Editing a nanobody against bacterial single-stranded DNA-binding protein

The target is a bacterial single-stranded DNA-binding protein: MASFNKVMFMGNLTRDPELRYTPGGLAVCNFDIAVNSSFKSQKDDGKDETLFIRITTFNKQAENCGQYLKKGRPVFVEGRLSISNWQGEDGVKRYRTEVIAQLVQFLGGGASEGNYSEASQETSKTVDISSIDEISDDEIPF

The starting nanobody, numbered sequentially rather than by an antibody scheme: QVQLQESGGGLVQPGGSLRLSCAASGTGSSLYLMGWYRQAPGKERELVASIIFDDSTYYAESVEGRFTISRDNVKNTLYLQMNSLKPEDTAMYYCRDDYDESWGQGTQVTVSS

Co-folded model of the target and the binder:
Amino acid sequence: MASFNKVMFMGNLTRDPELRYTPGGLAVCNFDIAVNSSFKSQKDDGKDETLFIRITTFNKQAENCGQYLKKGRPVFVEGRLSISNWQGEDGVKRYRTEVIAQLVQFLGGGASEGNYSEASQETSKTVDISSIDEISDDEIPF
Amino acid sequence: QVQLQESGGGLVQPGGSLRLSCAASGTGSSLYLMGWYRQAPGKERELVASIIFDDSTYYAESVEGRFTISRDNVKNTLYLQMNSLKPEDTAMYYCRDDYDESWGQGTQVTVSS
């Protein structure tokens, strides 16, 4: 039997991304997004049904995310789900759930709206919540 | 906490080969961003090779073509195949989980006649 691991999320960053480099110079960027449920409960604000998920990116994609994304920016993420666990010194088993991104598409404006990310679409636009726009066409899947 | 255990070091003649292993145990290891580093006496620790979750690899110029990094996700083991060893490859070799920032204890490689 073959295996398959793919997830896709669309949501908004809950805070600015964290970009770092390994001792060998590889980039790693982490950010969290909030994804509202498609099911509405009696609560209309969505907070009880909001999924929070950590996104992990590497290399050029990590540098682009760290430079371009800001708190509040909408993104689409496609990747693999990873769940790891450990036990702290208190004996409590803990879990870390994250998406190892294969595709991150920046959302938040009209197509062709550029910024200064490493993507090829550097056409500046004004429509934004923090002056953040969608990236190049070659990062727009489907 | 992730535990990393290197093995496979030893004494070898110039031109010889060794294969280093790094077994990851404990909970929390992802193996998604792993590296081999080395430190020769009196030198700073330097990157030798890295591998990411998509099997993309990077090698220091001094070892490119001679060393090969790989991993086995079923065994949670990282490998470094070292061929055509030279005296300047003599060092303590360390496995590192670069994502979780965890070091192994190291294994000695000595290349001399």

All structures and effects on binding here are computed, and none has been tested experimentally.

What would you expect Ser29Gly + Asp100Asn to do to binding? Result: probably strengthen it, making this candidate the incumbent. In CDR1, Ser29 has no steady contact, while Gly29 grazes target Ser84. In CDR3, the neutral Asn100 gives up a salt bridge to target Arg96, and binder Thr27 also comes off target Trp86. These contacts do not explain the gain.

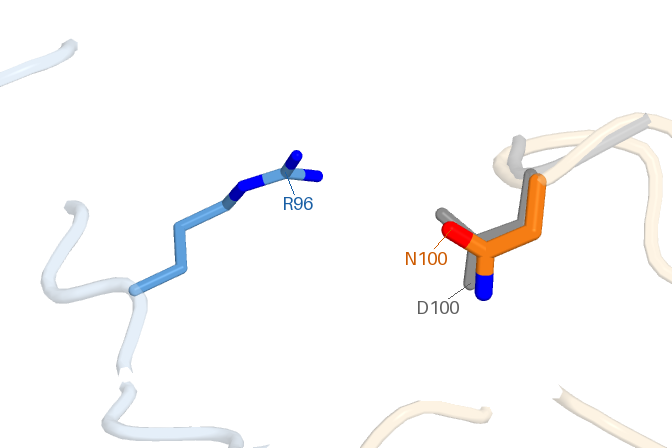
Asp100Asn beside target Arg96, with the old side chain gray, the new one orange and target residues blue. Each close-up shows one of several predicted models, with close polar atoms joined by dashes; a bond that most other predictions lack is treated as absent in the text.

Is Leu33Ala + Tyr58Lys predicted to bind more weakly than the incumbent, or more strongly? Result: more strongly, most likely, and both edits are kept. The smaller Ala33 in CDR1 still rests against target Phe58. In CDR2, Lys58 donates a hydrogen bond to the backbone of target Gly24, where tyrosine had no steady contact. Binder Ile52 shifts from target Phe58 to Leu26, and binder Asn100 gains a hydrogen bond to target Arg96. Either edit could be responsible.

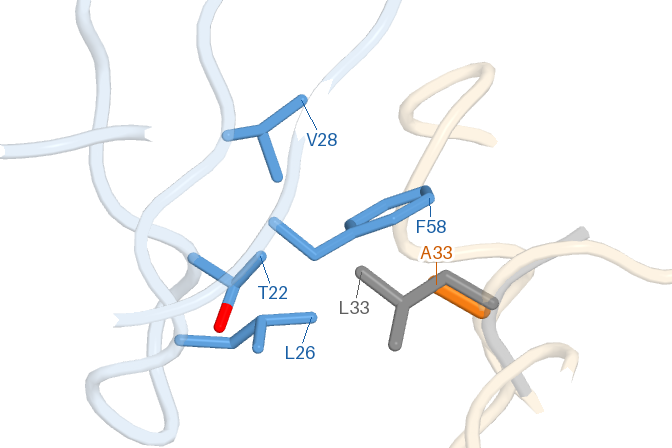
Leu33Ala with target Thr22, Leu26, Val28 and Phe58.

Which direction does predicted binding move with Asp98Tyr? Result: sharply downward. Asp98 in CDR3 lies against target Thr22 and hydrogen bonds through its backbone to target Arg20. With tyrosine, the model cannot place the nanobody reliably, perhaps because the large ring does not fit this spot.

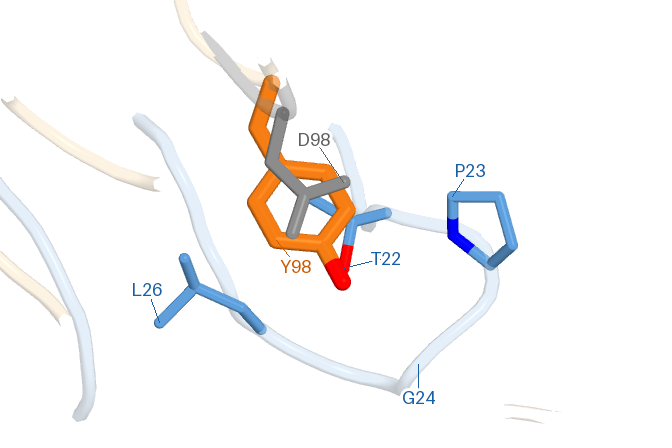
Asp98Tyr laid onto the earlier design's pose, with target Thr22, Pro23, Gly24 and Leu26.

Is Glu101Pro expected to harm or help the complex? Result: harm it. Glu101 in CDR3 lies along target Arg20 and forms a salt bridge with it. Proline has no charge to offer and makes no lasting contact, which plausibly explains the decline. Binder Tyr32 also loses hold of target Glu98.

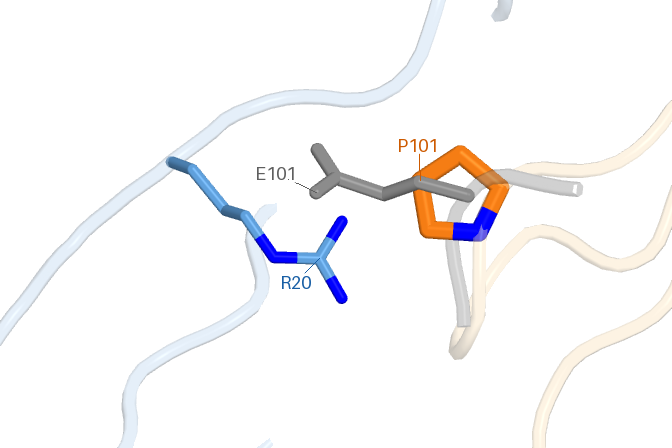
Glu101Pro beside target Arg20.

Does Gly28Gln retain less predicted affinity than the incumbent? Result: no, it holds more, and becomes the incumbent. Gly28 in CDR1 only brushes target Asn85, whereas Gln28 restores a backbone-to-backbone hydrogen bond that the starting design had there. Binder Gly29 adds a backbone bond to target Ser82, though binder Asn100 loses its bond to target Arg96. Since the new bonds use the main chain, glutamine may help by steadying the loop against the target's strand.

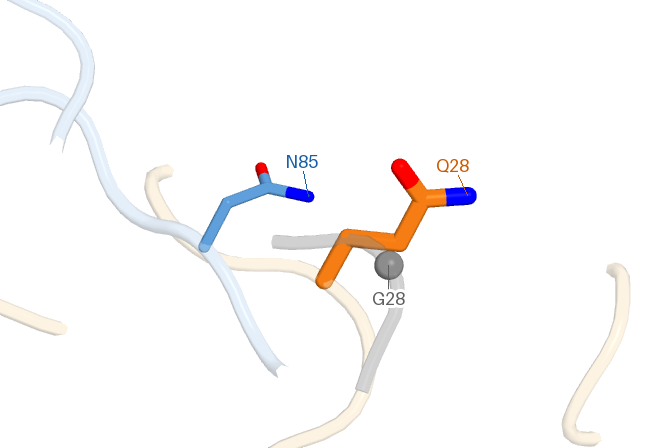
Gly28Gln beside target Asn85.

What should Gly29Ser + Asp98Glu do to predicted binding, if anything? Result: probably weaken it. Residue 29 moves its backbone hydrogen bond from target Ser82 to Ser84. The longer Glu98 keeps aspartate's contacts and also reaches target Leu26. Elsewhere, binder Phe53 gains target Gln102, but binder Tyr32 loses target Glu98 and binder Tyr99 loses target Val28. Those losses may matter, though this candidate cannot say which edit causes them.

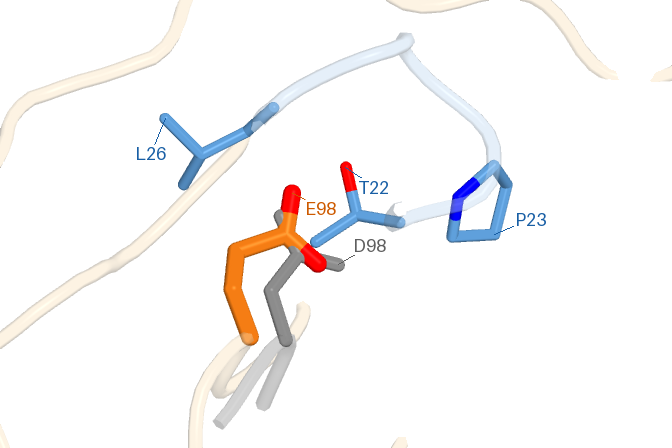
Asp98Glu with target Thr22, Pro23 and Leu26.

Is Glu101Trp expected to bind more weakly or more strongly? Result: far more weakly, most likely. Tryptophan still lies against target Arg20 but cannot form the salt bridge, and binder Tyr32 parts from target Phe58 and Glu98. Taken with the proline candidate, this suggests that the negative charge matters and that touching the arginine is no substitute.

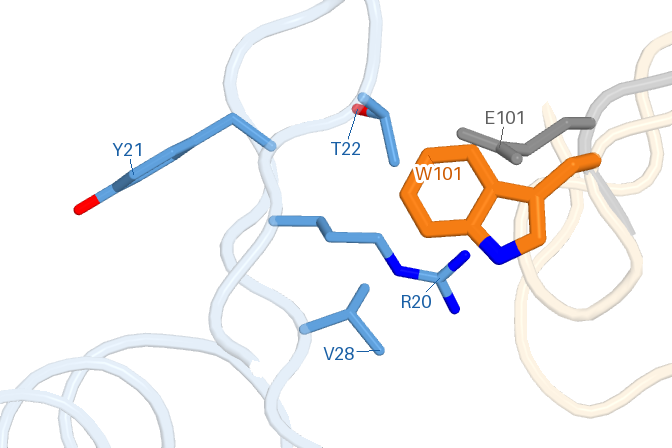
Glu101Trp with target Arg20, Tyr21, Thr22 and Val28.

Which way does modeled binding go with Arg96Leu? Result: downward. Binder Arg96 in CDR3 packs against target Pro23, while the shorter leucine only skims Pro23 and Gly24. Framework Tyr37 loses its contacts with that same loop, and binder Ala33 leaves target Phe58. Binder Asp98 gains hydrogen bonds to target Thr22 and Gly24, and binder Glu101 meets target Pro23, but these apparently do not compensate.

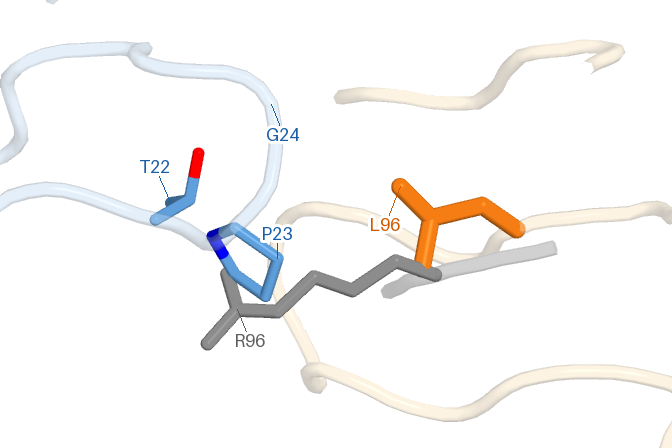
Arg96Leu with target Thr22, Pro23 and Gly24.

Is Tyr32His + Phe53Trp predicted to be harmful or helpful? Result: roughly neutral, so the incumbent stays. In CDR1, histidine keeps tyrosine's hydrogen bonds to target Ser82 and Glu98 and its packing on Phe58 and Ile100, but no longer packs against the first pair. In CDR2, Trp53 adds target Phe58 and Gln102 to phenylalanine's Arg80 and Ile100. Both edits may be tolerated, or their effects may cancel.

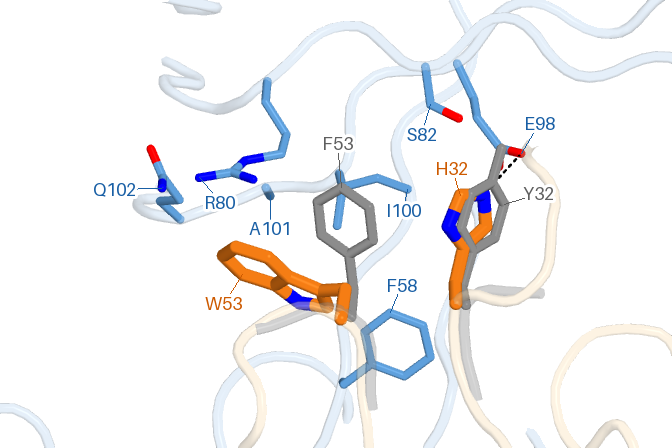
Tyr32His + Phe53Trp with target Phe58, Arg80, Ser82, Glu98, Ile100, Ala101 and Gln102.

Does Lys58Gly + Arg96His retain less computed affinity? Result: yes, it retains less. Binder Lys58 has no steady contact in the current incumbent, and neither does glycine. His96 packs against target Pro23 as arginine does. The contacts leave the drop unexplained, and it cannot be assigned to either edit.

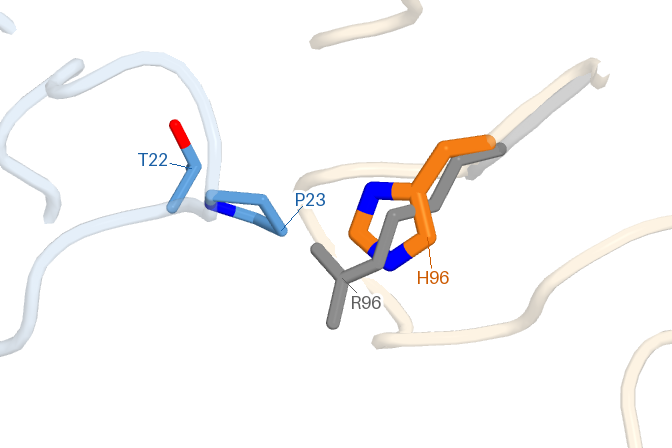
Arg96His with target Thr22 and Pro23.

What would you expect Phe53Tyr to do to binding? Result: probably nothing, and the incumbent stands. The ring stays on target Ile100 and trades Arg80 for Phe58, while the residue gains a hydrogen bond to the backbone of target Ala101. This looks like an even exchange at a site that accepts different aromatic rings.

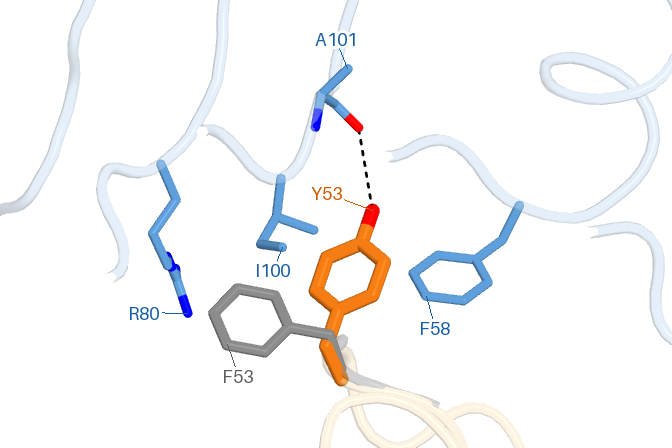
Phe53Tyr with target Phe58, Arg80, Ile100 and Ala101.

Is Asp98Ile predicted to bind more weakly than the incumbent, or more strongly? Result: much more weakly, most likely. No dependable docked arrangement emerges to compare with aspartate's contacts at target Arg20 and Thr22. Isoleucine is much smaller than tyrosine, so bulk alone is an unlikely explanation for both outcomes. What the two share is the loss of the acidic group.

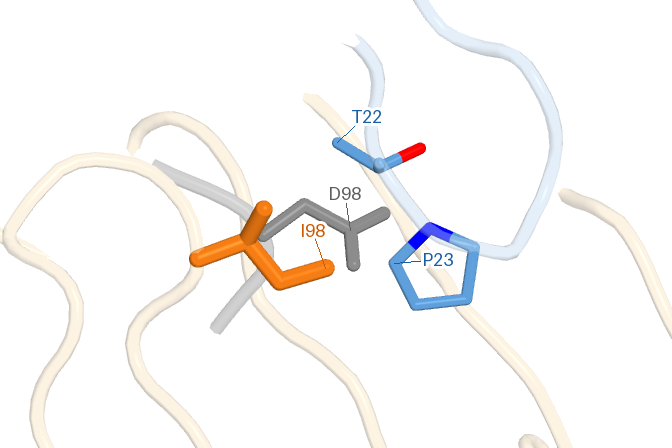
Asp98Ile with target Thr22 and Pro23.

Which direction does predicted binding move with Thr27Val + Gly29Arg? Result: downward. In CDR1, valine lacks threonine's hydroxyl and swaps a hydrogen bond to the backbone of target Asn85 for packing on Trp86. Arg29 lies against target Ser84 and Trp86, but loses the backbone bond to Ser82 and brings a positive charge close to target Arg96. Lost bonds, repulsion or both could account for the decline.

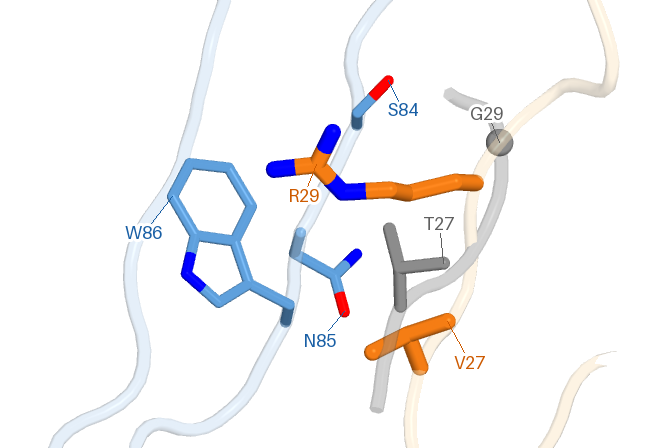
Thr27Val + Gly29Arg with target Ser84, Asn85 and Trp86.

Is Ala33Val + Arg96Tyr expected to harm or help the complex? Result: harm it severely. In the incumbent, binder Ala33 touches target Phe58 and binder Arg96 touches target Pro23. With a branched side chain at one site and a ring at the other, the model finds no convincing way to seat the nanobody. Crowding is possible, but neither edit can be singled out.

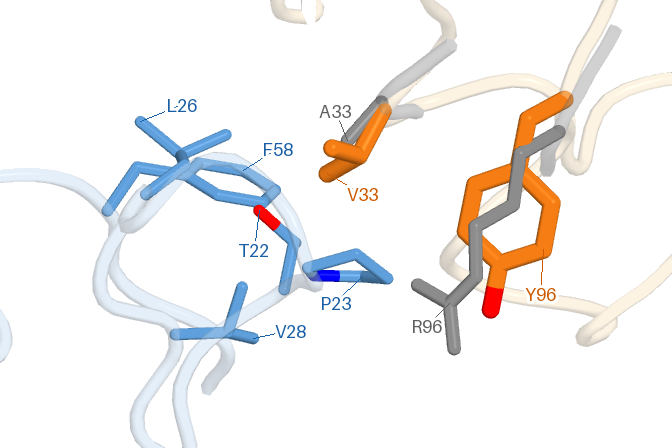
Ala33Val + Arg96Tyr with target Thr22, Pro23, Leu26, Val28 and Phe58.

Does Ile52Leu + Asp98Glu retain less predicted affinity? Result: no, it retains about the same, leaving the incumbent in place. Leu52 in CDR2 covers target Leu26 just as isoleucine does, and binder Glu98 preserves the contacts with target Arg20 and Thr22. This fits a preference for an acid at position 98. It also hints, without proof, that Gly29Ser was the costly half of the earlier pairing with Asp98Glu.

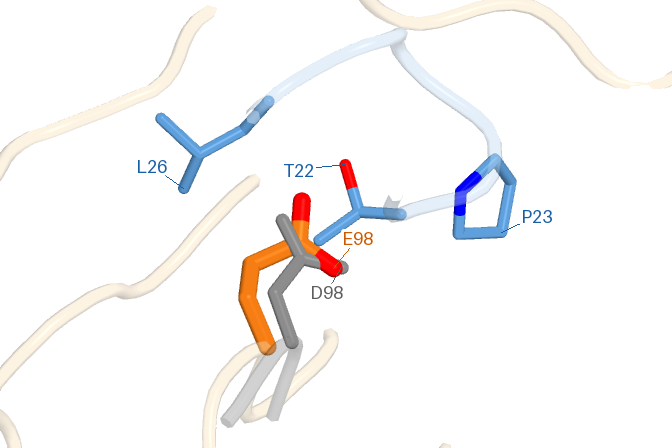
Asp98Glu beside target Thr22, Pro23 and Leu26.

What should Lys58Thr + Tyr99Ser do to modeled binding? Result: probably weaken it greatly. Binder position 58 has no steady contact either way. Tyr99 in CDR3 packs against target Val28, Thr56, Phe58 and Glu98, hydrogen bonds to Asn30, Thr56 and Glu98, and binds Arg20 through its backbone. The small serine merely grazes target Arg20 and Arg96, and binder Tyr32 loses its bond to target Ser82. Removing the ring is the likely cause, though that edit is not tested alone.

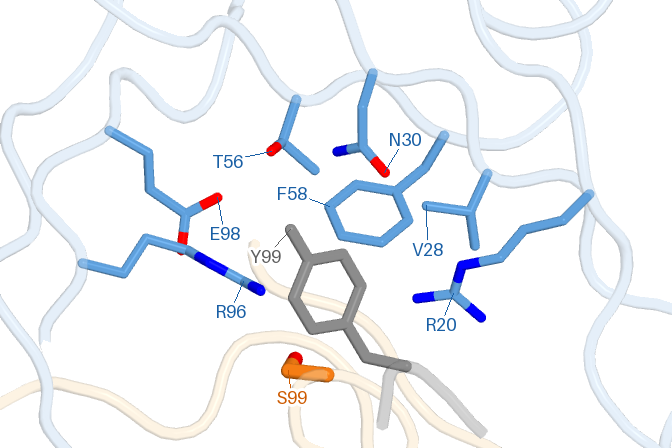
Tyr99Ser with target Arg20, Val28, Asn30, Thr56, Phe58, Arg96 and Glu98.

The best design overall carries Gly28Gln + Ser29Gly + Leu33Ala + Tyr58Lys + Asp100Asn. Its interface is modeled with confidence, and it is predicted to bind far better than the start.

Its sequence: QVQLQESGGGLVQPGGSLRLSCAASGTQGSLYAMGWYRQAPGKERELVASIIFDDSTKYAESVEGRFTISRDNVKNTLYLQMNSLKPEDTAMYYCRDDYNESWGQGTQVTVSS

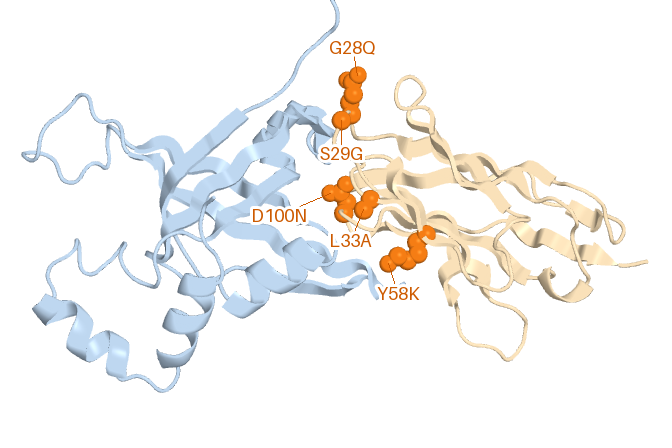
The whole final complex, with the target pale blue, the binder pale orange and side chains that differ from the start as orange spheres.

For this target, the predictions favor a CDR3 with an acid at 98 beside target Thr22, a tyrosine at 99 combining packing and hydrogen bonds across the target's strands, and a glutamate at 101 paired with target Arg20. They also favor keeping binder Arg96 which, with framework Tyr37, Leu47 and Trp103, holds the target's Pro23 and Gly24 loop.

In CDR1, they favor Thr27, Gln28 and Gly29 hydrogen bonding to target Asn85 and Ser82, a polar ring at 32 that reaches target Ser82 and Glu98, and a small residue at 33 against target Phe58, although the evidence for 27, 29, 32 and 33 comes from paired edits. CDR2 looks more forgiving, taking isoleucine or leucine at 52 against target Leu26 and several aromatics at 53 against target Ile100.

The changes to avoid, on these predictions, are hydrophobic replacements for the acids at binder positions 98 and 101, loss of binder Arg96 or the Tyr99 ring, and possibly a positive charge at 29 near target Arg96.